# Designing a helical minibinder against a Bacteroidota acyltransferase

The target was an acyltransferase from Bacteroidota, possibly a single domain of the full protein.

Target sequence: MKQFIGKTLLKLSGWKITGHYPAELKKFIILVAPHTSNWDFPKGILFTWSRNLDIKFIAKHTLFKPPFGWLFRALGGYPVDRTKRTNFAQSVVDIFNSKDEFVITLTPEGKRARVKRFKSGIYFIAHQAQIPIVPTKFDYAKKEIHFGEPFYTSDDKEKDLNYLWDYFVGVQGKIPENGIFPREEATEDSSTT

Starting binder, 63 residues: QEDDDDDLEEVILLAILATIAIEKGGSKEDILPALAFAAYMASDDGDFDEDELEKFFEYFAKQ

Computed backbone of the complex, before any changes:
Amino acid sequence: MKQFIGKTLLKLSGWKITGHYPAELKKFIILVAPHTSNWDFPKGILFTWSRNLDIKFIAKHTLFKPPFGWLFRALGGYPVDRTKRTNFAQSVVDIFNSKDEFVITLTPEGKRARVKRFKSGIYFIAHQAQIPIVPTKFDYAKKEIHFGEPFYTSDDKEKDLNYLWDYFVGVQGKIPENGIFPREEATEDSSTT
Amino acid sequence: QEDDDDDLEEVILLAILATIAIEKGGSKEDILPALAFAAYMASDDGDFDEDELEKFFEYFAKQ
């Protein structure tokens, strides 16, 4: 029974779940940050199992070829073709629009190395599909997965991306130096005052 | 009681993959890909990307 195993292993790991997972919502993006290590992935699976949820992660469709496709599907993978008739973000929007229920995790950094900005695909997907983003902190200092309040995009992409970035500043990833730091100043002579 | 987070994380991954493999059918053909993935995740390189993983599985499938 996966739920029992998920609850038991999550407890043994010492990780806690805080905030409010919005189980009443049918479609949303769990925005996971900081993502500096593959070891975030097993913790996400334990949470998903512990609550008997159906949360997907997006991966290259080529990983789903036989004989290994069953494994990635069982881990929660959902295939997306990244070859070019549509961009990745539009493909995800189309999937959201085709389903009554669909919840995915995304790591907006795109890589486990330190970045200076989130990829804008998260904004495009959420705005076009008209679904909220749930900012979710993986905090290794506290051993905590924290689900924040559902965030609904505005028409101001840069403002929304800056808000989401700032939400994660100070959260310690497994590799702290690759985490999320205060944004670079927008101008050199921003009115200091 | 215990202790080293690294050892515990590896045990957790193996438990996840074993659970999945048993639910699939528990055959040798189910368990070996799960073990191969666990070994790849535990690599010290820390550089897991989808392209490398795809190549690893293509090599494995050829055996």

The site was a largely helical, hydrophobic surface with basic residues around it. Binder helix 1 lay along the target's Trp39, Leu46 and Trp49, while helices 2 and 3 met its Leu63, Phe68, Trp70 and Phe72. All structures and binding outcomes here came from prediction, not measurement. Each variant was made from the best design so far, called the template, and compared with it.

## 1. L53A+E54V

In binder helix 3, Leu53 rested against the target's Leu63 and Phe72, while Glu54 hydrogen-bonded to its Thr62 and paired with its Lys65. On the matter of these edits, predicted binding was essentially unaffected, and the template stayed. Ala53 only grazed target Leu63, but Val54 lay against Lys60 and Leu63, so new packing may have offset the losses.

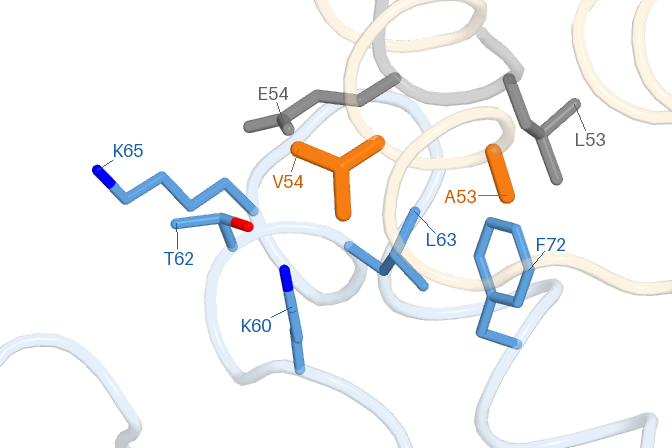
L53A+E54V near target Lys60, Thr62, Leu63, Lys65 and Phe72, with old side chains gray, new ones orange and target residues blue. In every panel, a dashed line is a polar contact in that particular model; the discussion ignores those that don't recur across predictions.

## 2. D30P

Asp30, in binder helix 2, touched the target's Trp70. There was reason to expect that D30P made binding weaker, and it was dropped. Pro30 still touched that tryptophan, although binder Phe60 lost target Phe68. Proline restricts the backbone and lacks an amide hydrogen, so it may have disturbed the helix.

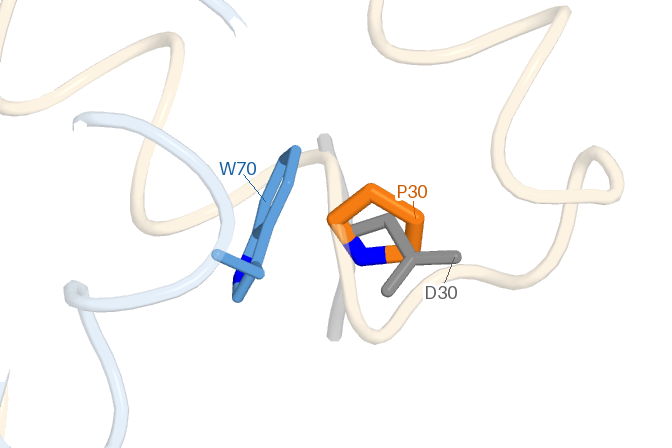
D30P beside target Trp70.

## 3. P33Q+L53I

Pro33, in binder helix 2, met the target's Phe68 and Trp70, and Leu53 met its Leu63 and Phe72. With P33Q+L53I in the binder, predicted affinity held, and the template was unchanged. Gln33 lay against target Pro67 and Phe68 and hydrogen-bonded to Trp70. Ile53 kept leucine's partners, as might be expected of a similarly sized hydrophobe.

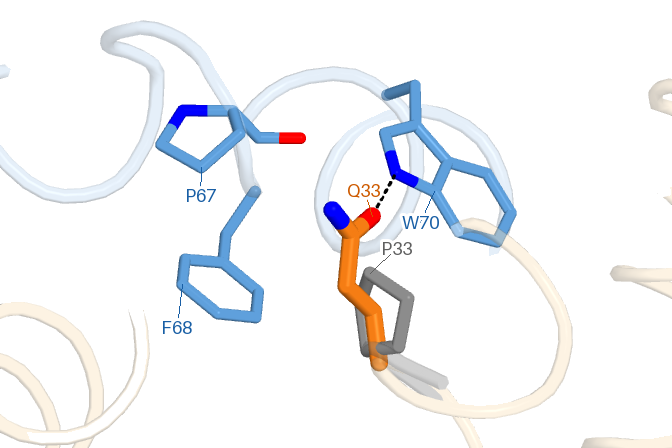
P33Q with target Pro67, Phe68 and Trp70.

## 4. I20L+P33Q+F60Y

Ile20, in binder helix 1, sat among the target's Trp49, Trp70, Ala74 and Leu75. Pro33 touched target Phe68 and Trp70, and Phe60, in helix 3, touched Phe68. With these edits, predicted binding improved, and the variant became the template.

Leu20 exchanged target Trp70 for Leu71, Gln33 again hydrogen-bonded to Trp70, and Tyr60 reached Pro67 as well as Phe68. A better fit along this hydrophobic stretch was plausible, but no edit could be credited alone.

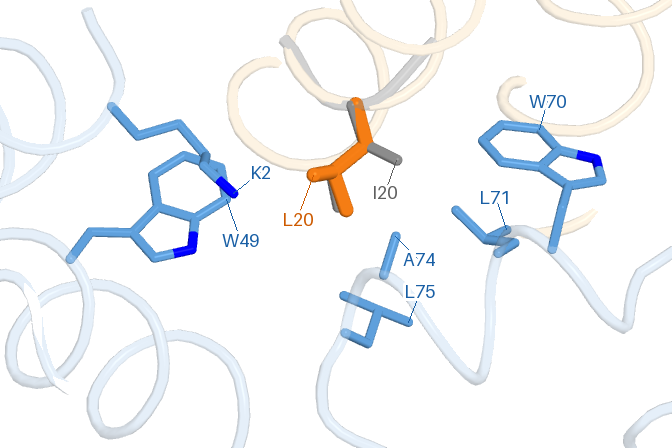
I20L among target Lys2, Trp49, Trp70, Leu71, Ala74 and Leu75.

## 5. L13I+I16M

In binder helix 1, Leu13 touched the target's Trp39, and Ile16 nestled among its Pro42, Ile45, Leu46 and Trp49. There was reason to expect binding neither stronger nor weaker, so the template stayed. Both replacements kept the same partners, suggesting that this surface accepted different hydrophobic shapes.

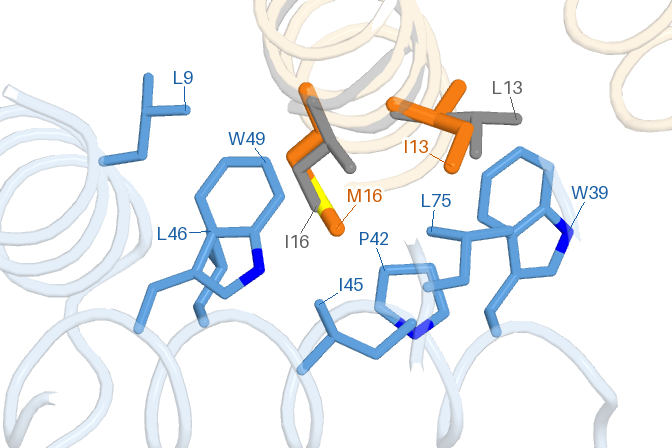
L13I+I16M with target residues including Trp39, Pro42, Ile45, Leu46 and Trp49.

## 6. F57M

Phe57, in binder helix 3, contacted the target's Leu63, Phe68 and Phe72. When methionine went in, predicted affinity rose, and F57M joined the template. Met57 retained both phenylalanines, while binder Met41 gained a backbone hydrogen bond to target Asn38. A flexible side chain may have settled among the rings more easily, though the contacts alone did not explain the gain.

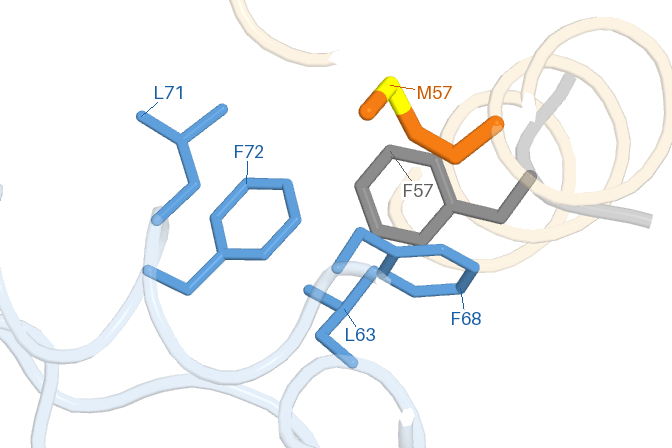
F57M with target Leu63, Phe68, Leu71 and Phe72.

## 7. E54N

Binder Glu54 now formed salt bridges with the target's Lys60 and Lys65, hydrogen-bonded to Thr62 and leaned on Leu63. On the matter of E54N, predicted binding suffered, and the edit was discarded. Asn54 kept only the hydrogen bond. Valine had also removed the charge in variant 1, but had offered packing, whereas the short, neutral asparagine apparently gave nothing in exchange.

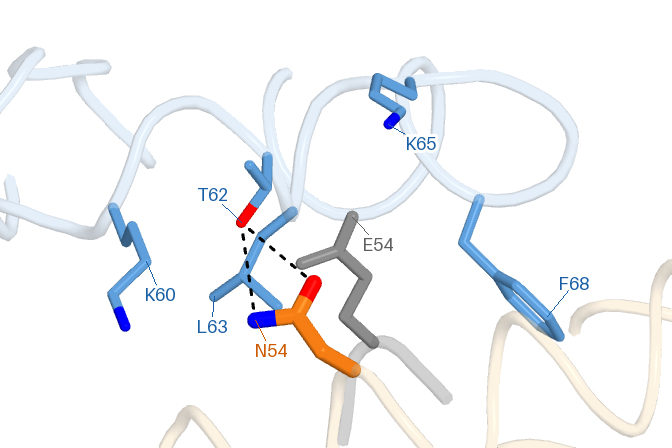
E54N with target Lys60, Thr62, Leu63, Lys65 and Phe68.

## 8. L53W

Binder Leu53 still lay against the target's Leu63 and Phe72. L53W was expected to make binding weaker and was not kept. Trp53 added target Phe68, but binder Leu13, Phe37 and Met41 lost contacts elsewhere. Since alanine and isoleucine had been tolerated in paired edits, the bulky indole probably shifted the fit.

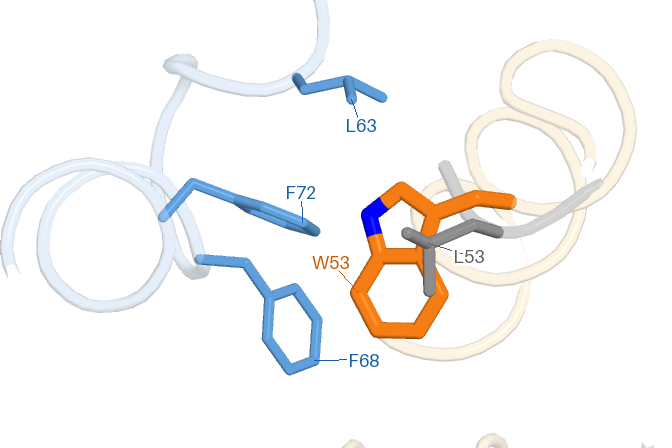
L53W against target Leu63, Phe68 and Phe72.

## 9. I16K+E54Q+A61N

Binder Ile16 occupied the patch formed by the target's Pro42, Ile45, Leu46 and Trp49. Glu54 paired with target Lys60 and Lys65, and Ala61, in helix 3, touched Pro67. With all three replaced, predicted affinity fell steeply, and the template stayed.

The variant could not be placed reliably on the target, so its contacts were unknown. Burying a charged lysine in a hydrophobic patch was a likely cause, but the other edits may have contributed.

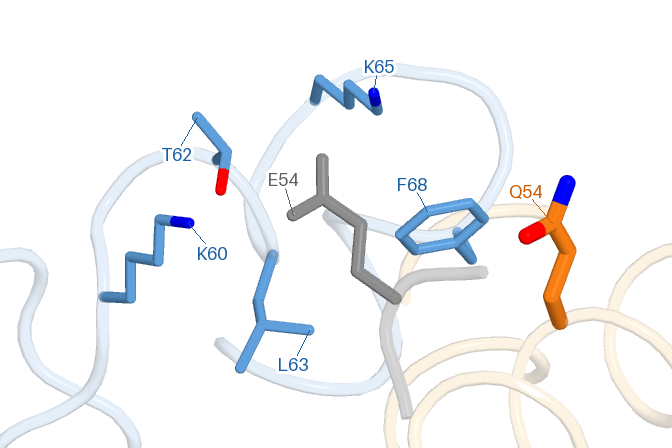
E54Q, laid onto the template's pose, near target Lys60, Thr62, Leu63, Lys65 and Phe68.

## 10. Q33Y

Binder Gln33 touched the target's Pro67 and Phe68 and hydrogen-bonded to Trp70. As for Q33Y, predicted binding was largely unaffected, and glutamine remained. Tyr33 preserved the packing but lost the hydrogen bond. Binder Asp30 formed one to the same tryptophan, perhaps compensating.

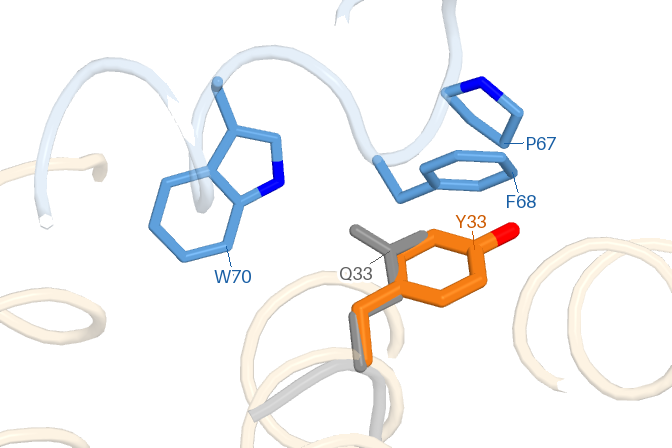
Q33Y with target Pro67, Phe68 and Trp70.

## 11. I16V+D30L

Binder Ile16 contacted the target's Pro42, Ile45, Leu46 and Trp49, and Asp30 touched its Trp70. There was reason to expect little change in binding, and neither edit was adopted. Val16 reached only target Ile45 and Trp49, while Leu30 stayed on Trp70. Position 16 seemed to tolerate a smaller hydrophobe, at least in this pairing.

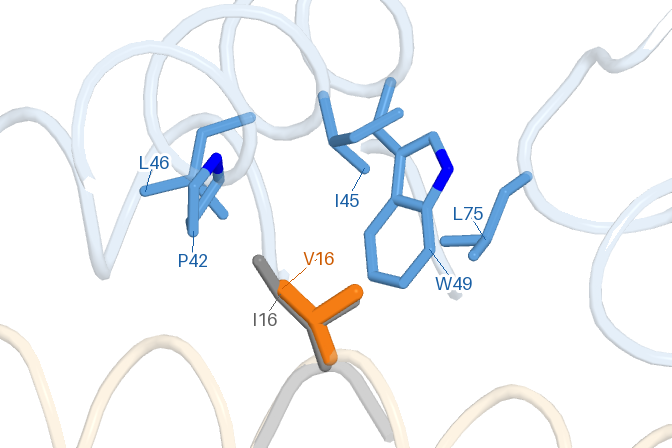
I16V with target Pro42, Ile45, Leu46, Trp49 and Leu75.

## 12. Y40F

Tyr40, in binder helix 2, only brushed the target's Asn38. When phenylalanine replaced it, predicted affinity held, and the template stayed. Phe40 had no lasting contact with the target, so the hydroxyl had probably contributed little.

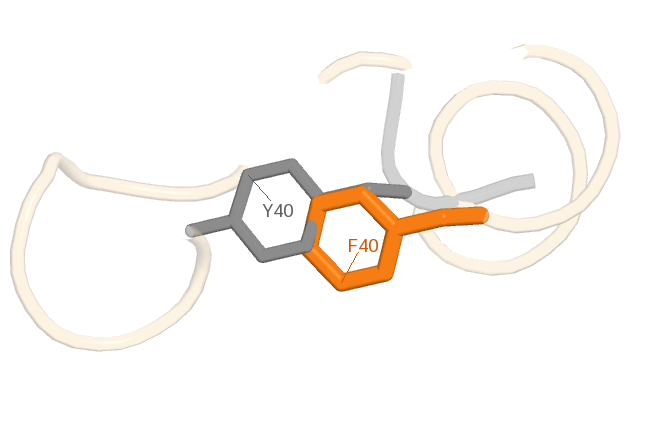
Y40F, with no target residue close enough to draw.

## 13. F37Y+E50Q

Phe37, in binder helix 2, lay against the target's Phe41, Leu71, Phe72 and Leu75. Glu50, in helix 3, touched target Ala59, Lys60 and Leu63 and hydrogen-bonded to the Lys60 backbone. With this pair, predicted binding suffered, and both edits were dropped.

Tyr37 lost target Phe41 and Leu75, while Gln50 kept its partners and added a hydrogen bond to the backbone of target Ile58. A hydroxyl in hydrophobic surroundings or a lost charge near basic residues could have been responsible.

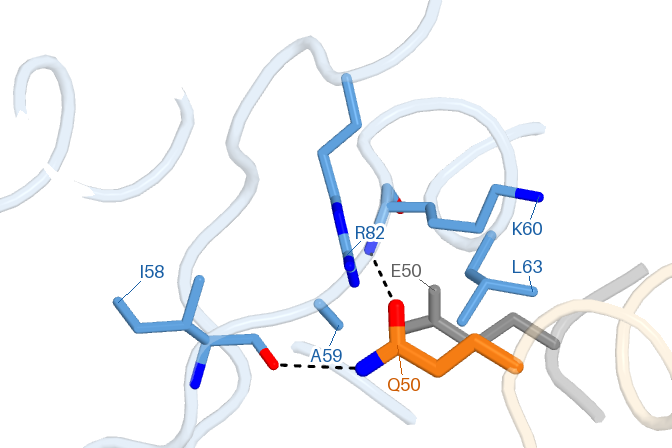
E50Q with target Ile58, Ala59, Lys60, Leu63 and Arg82.

## 14. L17V+D30Q

Leu17, in binder helix 1, just skimmed the target's Leu71 and Leu75, and Asp30 touched its Trp70. There was reason to expect stronger binding from these edits, and both entered the template.

Val17 and binder Leu20 now pressed against target Leu71, and Gln30 stayed on Trp70. The smaller valine may have allowed closer seating, and a neutral amide may have suited the indole, but the effects were not separated.

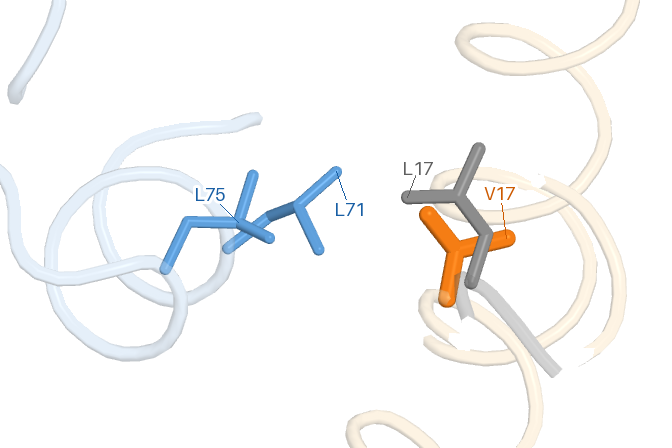
L17V with target Leu71 and Leu75.

## 15. E9N+D47G

Glu9, in binder helix 1, rested on the target's Trp39 and formed salt bridges with its Lys43 and Lys174. Asp47, in the loop before helix 3, paired with target Arg112. With both edits in, predicted affinity fell, and the template stayed.

Asn9 still touched target Trp39 and hydrogen-bonded to Lys43, while Gly47 only grazed Asn38. The lost salt bridges were a likely cause, although glycine may also have loosened the loop.

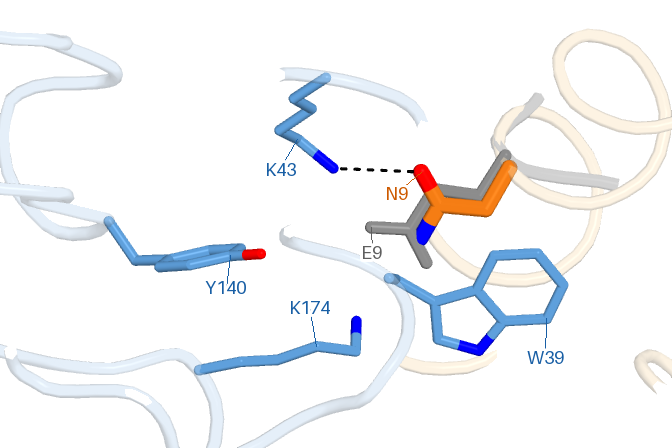
E9N with target Trp39, Lys43, Tyr140 and Lys174.

## What the predictions favored

The best design was variant 14, carrying L17V+I20L+D30Q+P33Q+F57M+F60Y. Its predicted binding was far better than the starting binder's, and its interface was modelled with confidence.

Final sequence: QEDDDDDLEEVILLAIVATLAIEKGGSKEQILQALAFAAYMASDDGDFDEDELEKFMEYYAKQ

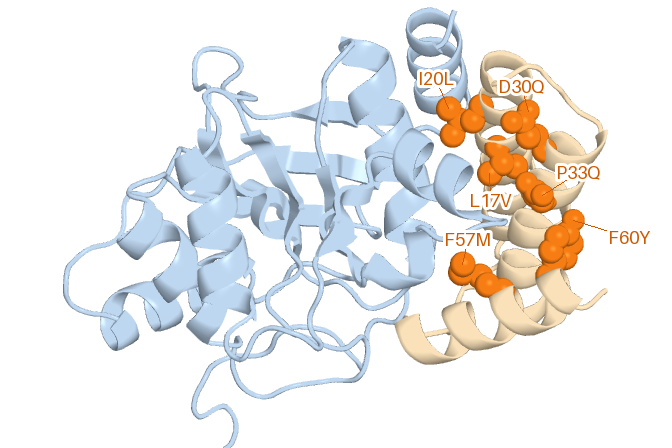
The final complex, with the target pale blue, the binder pale orange and side chains that differ from the start as orange spheres.

The predictions favored aliphatic side chains at binder positions 13, 16, 17 and 20, covering the target from Trp39 and Trp49 to Leu71 and Leu75. Binder Phe37, Leu53, Met57 and Tyr60 covered the patch around target Leu63, Phe68 and Phe72, with methionine preferred over phenylalanine at 57. Glutamines at binder positions 30 and 33 suited target Trp70, although both positions accepted other residues.

Around this core, the predictions favored keeping binder Glu9, Asp47, Glu50 and Glu54 opposite the target's lysines and arginines. They argued against proline at 30, tryptophan at 53 and asparagine at 54. Less certainly, because these came only in combined edits, they also argued against lysine at 16, tyrosine at 37 and removal of the acids at 9, 47 and 50.